Designing a minibinder against a nucleoside deaminase

How do you hold on to a site built largely from loops, where aromatic rings, exposed backbone and charged side chains lie side by side? Rings offer nonpolar surface to pack against, but polar groups give up water on binding and need new partners in return. That is the problem posed by our target, a nucleoside deaminase from the Patescibacteria group. Everything here is computed rather than measured: the structures are predictions, and each effect on binding is a judgment of the modelled interface.

The target sequence is: MDKGDEKFMKIAIEEAQNAQWPFGAVLVKDGKLIAQAGSGDGNDRDGLIDPTAHAEVNVIRKACKKLKTHNLKDMTMYASCEPCALCIGAAWYAGIRDIVYGTTIKEMNKRTVDTWGDIDLRFPFECAEWPLHQKIALRGGIFKEEIMSLYPKKD

We start from this 91-residue minibinder: DDELDKMMKQLNDDVEGLDPEAVQQTIAAIKAYLGVSESNEEAFKEIEKKALALLKEIKATDDPKERAKKMEKLKKVVKQFQRYSKRPPPH

In the starting model, the binder's fourth helix lies against the target stretch from Ala16 to Pro22. Its C-terminal loop runs over target Trp21, Phe23 and Trp116, while the start of its third helix meets the target's tail. Each trial makes a few swaps in the best binder so far, which we call the incumbent.

We begin with Lys50Leu/Arg87Phe, whose predicted binding strength seems far lower than the incumbent's. Binder Lys50, in the third helix, only grazes target Gln17 and Asn18, and Arg87, in the terminal loop, only grazes target Thr115 and Trp116. Yet with both made hydrophobic, no reliable pose emerges. Such faint contacts do not explain so large a loss.

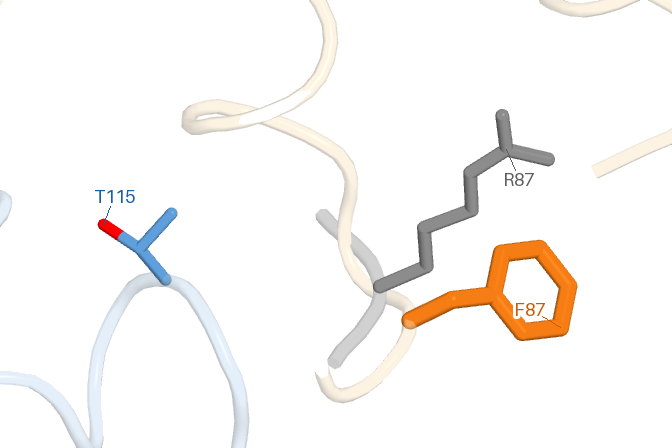
Arg87Phe is shown near target Thr115, with the old side chain gray, the new one orange and target residues blue. Each close-up shows one of several predicted models, with close polar atoms joined by dashes; the text follows the consensus of the predictions, so the two can differ.

With Lys76Tyr/Arg83Lys/Tyr84Trp, modelled binding comes out much weaker, again without a dependable pose. All three sit in the fourth helix. Binder Lys76 is peripheral, and Tyr84 rests on target Pro152. Arg83 hydrogen-bonds to the backbone of target Ala16, Ala19, Gln20 and Trp116, and lies against Trp21 and Pro22. Lysine keeps the charge but lacks arginine's flat fan of donors, a plausible cause that we cannot separate from the other swaps.

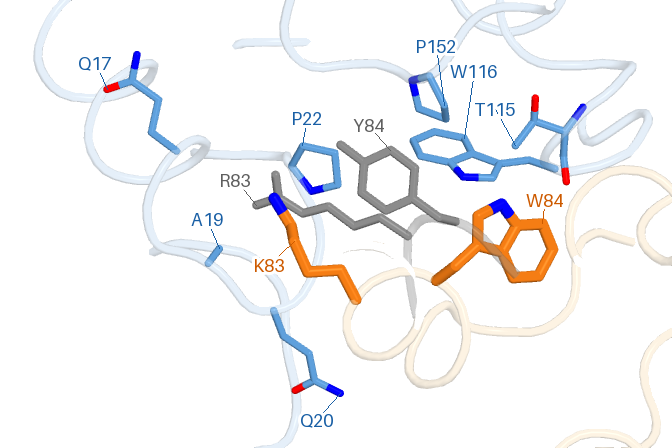
Arg83Lys and Tyr84Trp are shown with target Gln17, Ala19, Gln20, Pro22, Trp116 and Pro152.

For Lys50Gln/Arg83Val/Tyr84Phe, predicted binding is far lower, and the binder's placement is uncertain. Glutamine replaces a marginal lysine, and phenylalanine keeps the ring that met target Pro152. Valine is the most drastic change, since its short side chain cannot donate hydrogen bonds to the target backbone. That makes the loss of binder Arg83 the likeliest suspect.

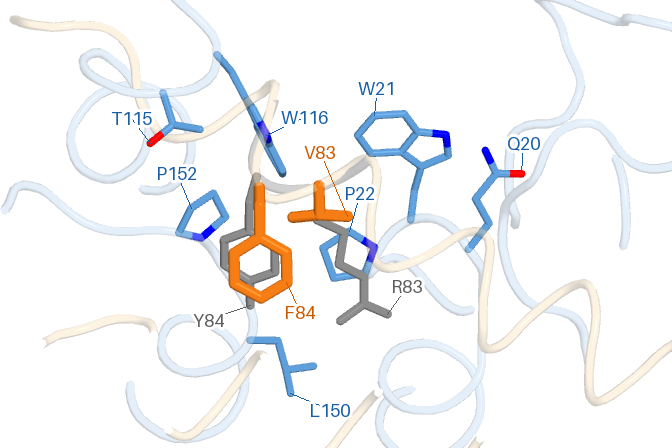
Arg83Val and Tyr84Phe, laid onto the earlier pose, are shown with target Gln20, Trp21, Pro22, Trp116 and Pro152.

Computed binding strength for Gln82Trp/His91Gln seems higher than the incumbent's. In the fourth helix, binder residue 82 gives up a hydrogen bond to target Gln20 but still lies against Trp21, now with a broad ring that may suit that aromatic neighbor. Terminal residue 91 moves from target Phe23 and His54 to Ile119. Elsewhere, binder Asn40 engages target Pro152 and Lys153, while binder Ser39 lets go of Asp155 and Arg83 eases off Trp21. Both swaps carry forward and share the credit.

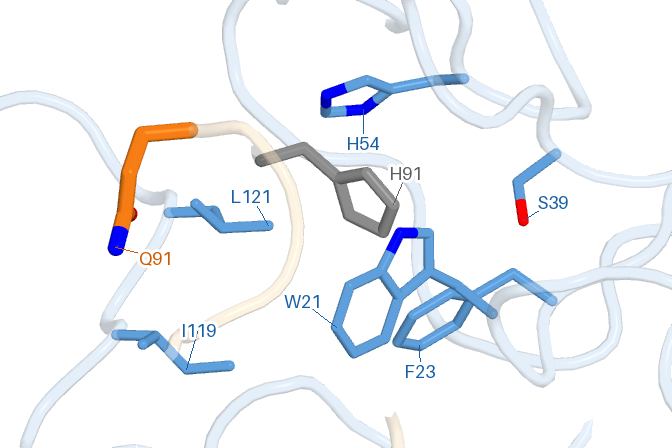
His91Gln is shown with target Trp21, Phe23, His54 and Ile119.

With Lys50Glu/Pro89Val, binding is predicted to be weaker. In the incumbent, binder Lys50 hydrogen-bonds to target Asn18, whereas glutamate finds no steady partner. Binder Pro89 nestles among target Trp21, Phe23, Trp116 and Ile119, but valine only brushes Trp21, and the pose shifts. Proline stiffens a loop and packs well against aromatic faces, so being hydrophobic may not be enough here.

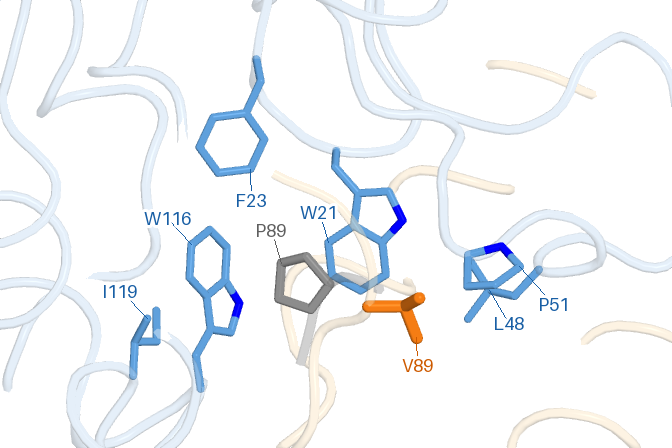
Pro89Val is shown with target Trp21, Phe23, Trp116 and Ile119.

For Asp5Met/Ser39Ala, modelled binding is higher. The direct contacts hardly say why: binder Met5, in the first helix, just reaches target Gly47, and Ala39, in the third, touches target Lys153 more lightly than serine did. The benefit may be indirect. Binder Trp82 gains packing on target Gln20, Arg87 settles on Trp21, and the Gln91 backbone bonds to His54, although binder Pro88 and Pro90 lose some packing. This pair joins the incumbent.

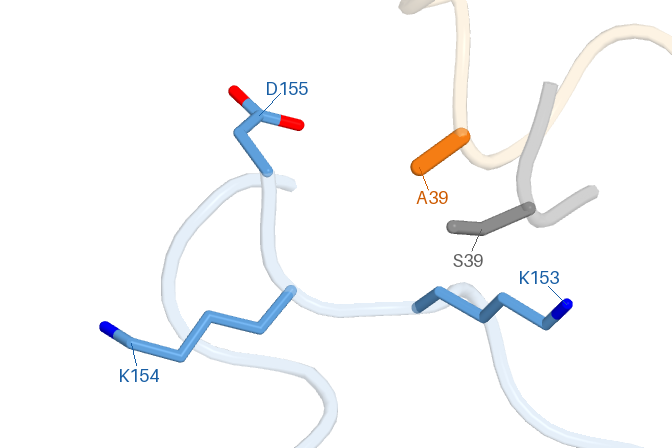
Ser39Ala is shown with target Lys153, Lys154 and Asp155.

Predicted binding strength for Glu46Lys/Arg87Ile seems lower than the incumbent's. Binder residue 46, in the third helix, has no steady target contact with either charge. At binder position 87, arginine lay against target Trp21, while isoleucine only skims Trp21, Leu48 and Trp116. Binder Pro90 gains contacts with target Pro51 and His54, but the variant still falls behind, and either swap could be responsible.

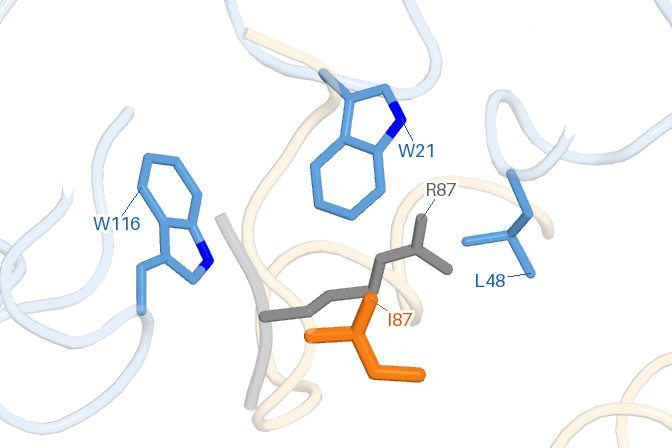
Arg87Ile is shown with target Trp21, Leu48 and Trp116.

With Ala39Glu/Arg87Glu/Pro90Gly, computed binding comes out weaker. Binder Glu39 sits against target Asp155, where like charges should repel. Binder Glu87 and Gly90 both loosen their hold on target Trp21, and Gly90 loses the backbone hydrogen bond that proline made to target Ser39. Glycine probably leaves the loop more flexible too.

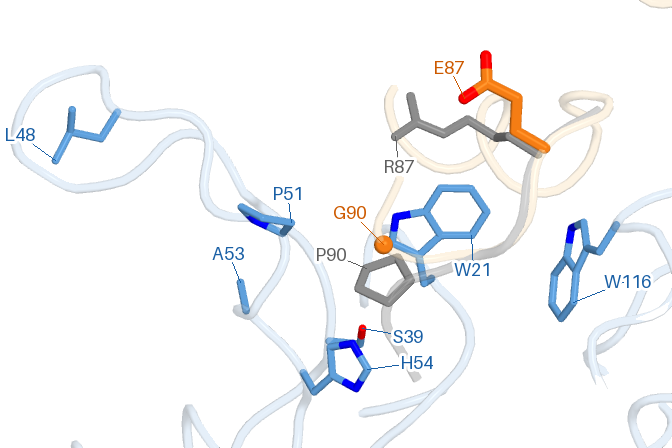
Pro90Gly and Arg87Glu are shown with target Trp21, Ser39, Pro51 and Trp116.

For Tyr84Arg/Lys86Glu, predicted binding is much lower, and no trustworthy pose is found. Binder Tyr84 had covered target Pro152, and Lys86, in the loop just beyond it, had leaned on target Thr115. Replacing a ring with a charge could spoil the first contact, while the new acid might be unwelcome near target Asp114.

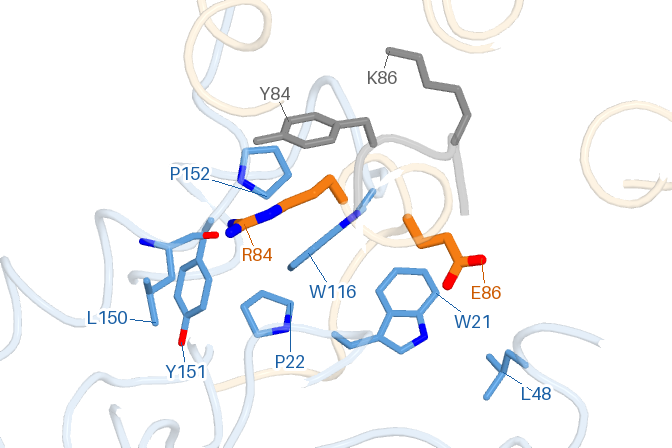
Tyr84Arg and Lys86Glu, laid onto the earlier pose, are shown with target Trp21, Trp116, Tyr151 and Pro152.

Modelled binding strength for Lys76Tyr/Pro90Glu seems far lower than the incumbent's. Binder residue 76 grazes target Asn18 either way, so the visible damage is in the loop. Binder Glu90 loses proline's contacts with target Trp21 and Ser39 and merely brushes Pro51, while binder Gln91 comes off target Phe23. A flexible, charged residue is probably a poor substitute for a rigid ring here.

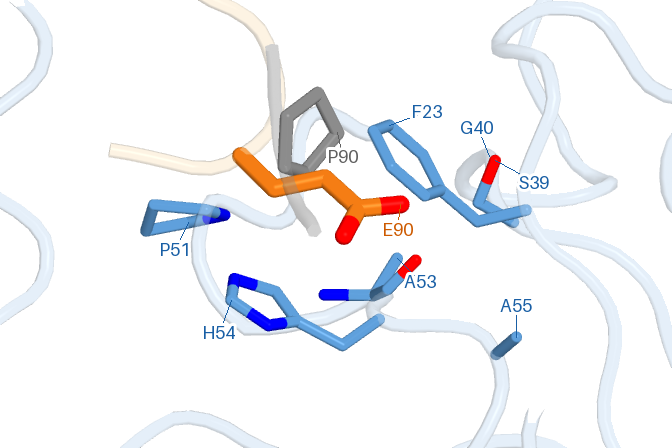
Pro90Glu is shown with target Phe23, Ser39, Pro51 and His54.

With Gln80Met/Arg87Tyr, binding is expected to be weaker. Binder Gln80, in the fourth helix, hydrogen-bonds to the backbone of target Gln17. Methionine cannot replace that bond and rests on Asn18 instead. Binder Tyr87, despite its ring, makes little contact with target Trp21, and binder Lys86 leaves target Thr115.

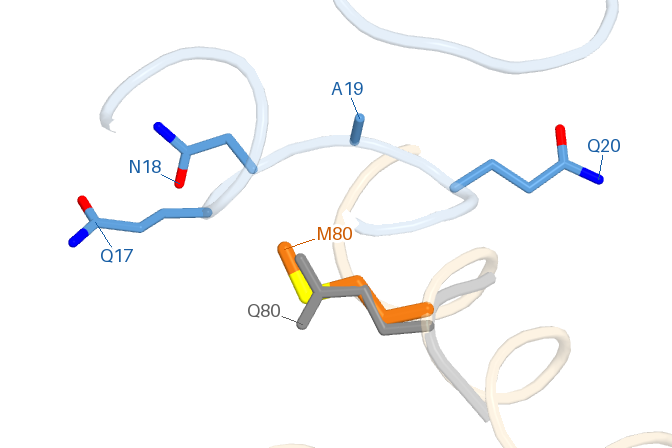
Gln80Met is shown with target Gln17, Asn18, Ala19 and Gln20.

For Arg83Leu/Pro88Tyr, computed binding is far lower, with no convincing pose. Binder Pro88 had only light contact with target Trp116 and Ile119, whereas Arg83 was bonded into the backbone of the target's Ala16 to Gln20 stretch. Leucine offers those polar groups nothing. Lysine, valine and leucine at binder position 83 have now all accompanied a lost pose, though always alongside other swaps.

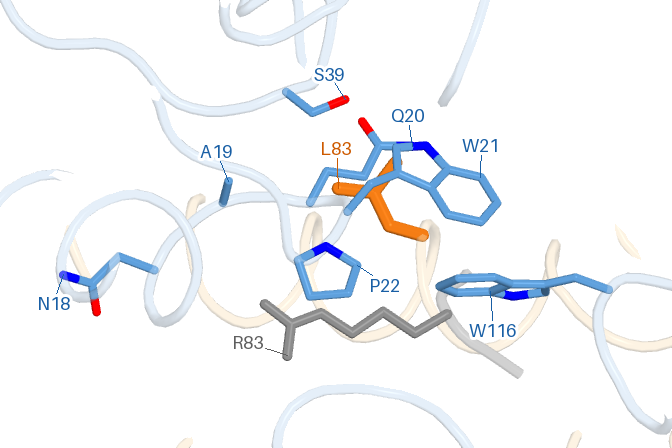
Arg83Leu, laid onto the earlier pose, is shown with target Ala19, Gln20, Trp21, Pro22 and Trp116.

Predicted binding strength for Ser85Lys/Arg87Lys seems lower than the incumbent's. Binder residue 85, in the terminal loop, remains marginal. Binder Lys87 leaves target Trp21 to pack against Trp116 and Arg122, and forms a backbone-to-backbone bond with Thr115. But the pose shifts, and binder Pro89 comes away from target Trp21, Phe23 and Trp116. The new contacts apparently cannot pay for that loss.

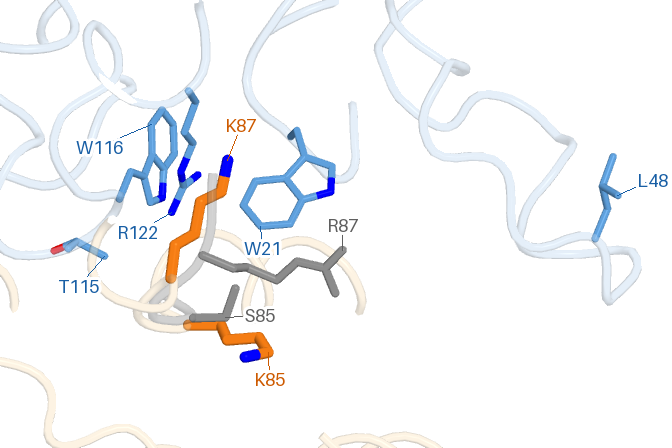
Arg87Lys and Ser85Lys are shown with target Trp21, Thr115, Trp116 and Arg122.

With Ala39Leu/Asn40Glu, modelled binding comes out much weaker. Locally, things look attractive: binder Leu39 packs against target Lys153, and Glu40 keeps asparagine's contacts while adding a salt bridge to target Lys154. However, binder Ser37 loses its bond to target Asp155, Trp82 leaves Gln20, and Lys86 leaves Thr115. A tighter grip on the tail may disturb the rest of the interface, though the contacts leave the size of the drop unexplained.

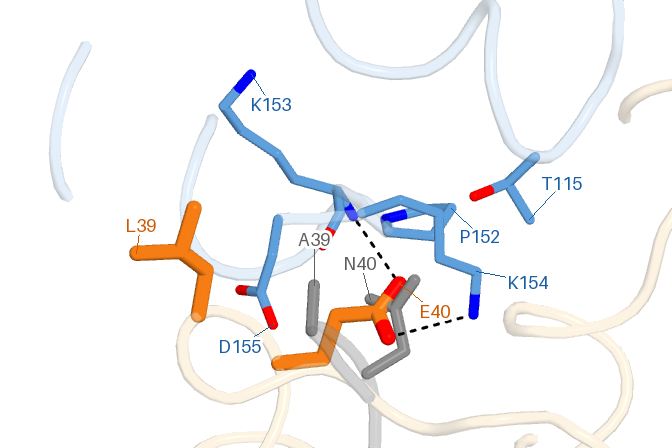
Asn40Glu and Ala39Leu are shown with target Pro152, Lys153, Lys154 and Asp155.

For Lys79Gln/Gln80Glu/Pro90Val, predicted binding is far lower, and the pose is unreliable. In the fourth helix, binder Lys79 had lain against target Gln20 and Asp44, and glutamine removes its charge beside that acid. Glutamate at binder position 80 lacks the amide donor suited to the target Gln17 backbone, and valine replaces the proline on target Trp21. Any of these could contribute.

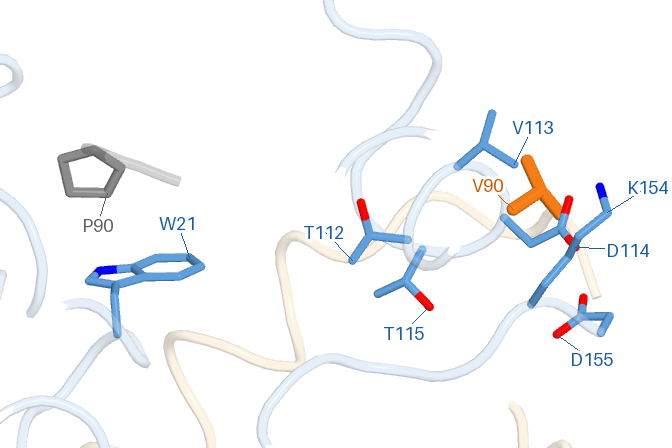
Pro90Val, laid onto the earlier pose, is shown with target Trp21, Asp114, Thr115, Lys154 and Asp155.

Computed binding strength for Glu16Phe/Gln80Met seems lower than the incumbent's. Binder residue 16, in the first helix, has no steady target contact before or after. Binder Met80 again trades the bond to target Gln17 for packing on Asn18. Binder Pro88 gains target Ile119, but Arg87 slips off Trp21. Two setbacks with methionine suggest that position 80 prefers a hydrogen-bond donor.

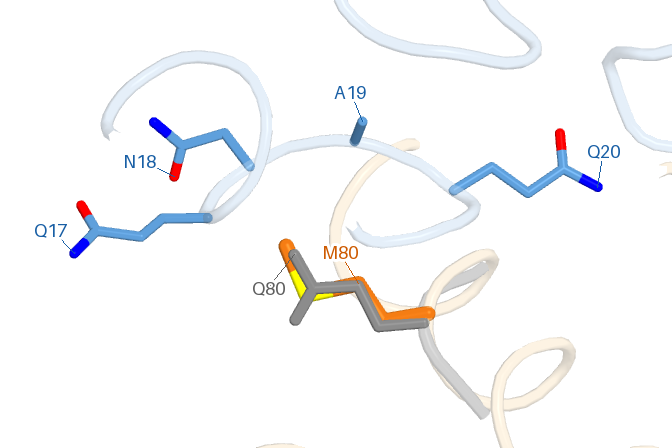
Gln80Met is shown with target Gln17, Asn18, Ala19 and Gln20.

With Ala43Asp/Arg87Ile/Pro88Met, predicted binding comes out stronger. In the third helix, binder Asp43 forms a salt bridge with target Lys153, where alanine had no steady contact. Binder Met88 packs against target Ile119, which proline only grazed. Binder Ile87 now rests on target Trp21, and Arg83 regains that ring as well. Arg87Ile was part of a losing variant earlier, so its value may depend on its companions. All three swaps are kept.

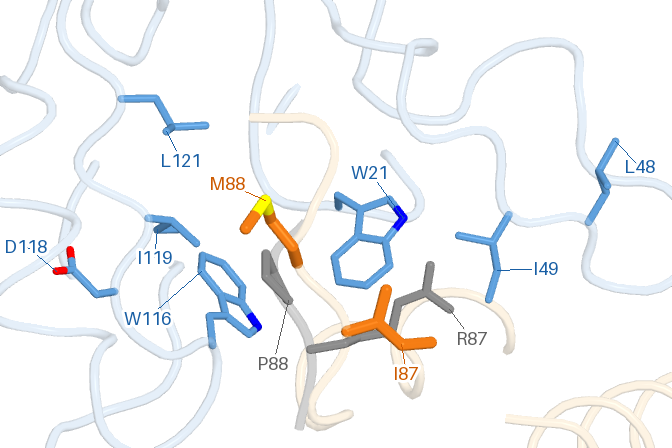
Arg87Ile and Pro88Met are shown with target Trp21, Leu48, Trp116 and Ile119.

That variant is the best overall, with a confidently modelled interface and predicted binding far stronger than at the start. It carries Asp5Met/Ser39Ala/Ala43Asp/Gln82Trp/Arg87Ile/Pro88Met/His91Gln.

Its sequence is: DDELMKMMKQLNDDVEGLDPEAVQQTIAAIKAYLGVSEANEEDFKEIEKKALALLKEIKATDDPKERAKKMEKLKKVVKQFWRYSKIMPPQ

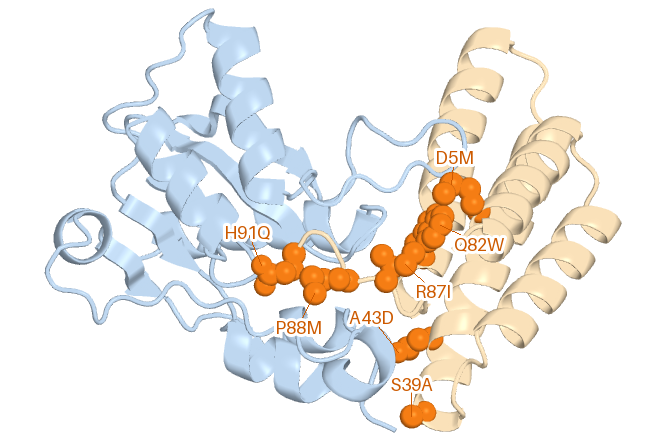
The whole final complex is shown with the target pale blue, the binder pale orange and side chains that differ from the start as orange spheres.

So what does this target want? Bearing in mind that no swap is tested alone, the predictions favor a polar anchor with nonpolar packing beside it. The anchor is binder Arg83, helped by the amide of Gln80, bonding to the target backbone between Ala16 and Gln20. Binder Lys79 and Lys86 add bonds to the backbone of target Asp44 and Asp114. Target Trp21 gathers binder Trp82, Ile87, Pro89 and Pro90, with Pro89 also reaching target Phe23 and Trp116, Met88 covering Ile119, and Gln91 ending against Phe23. At the target's tail, the predictions favor binder Tyr84 on Pro152, Ser37 bonded to Asp155, a small residue at 39, and Asn40 and Asp43 engaging Lys153.

They argue against replacing binder Arg83, Tyr84, Gln80 or the prolines at 89 and 90, against placing an acid beside target Asp155, and against adding local contacts at the cost of the packing around target Trp21.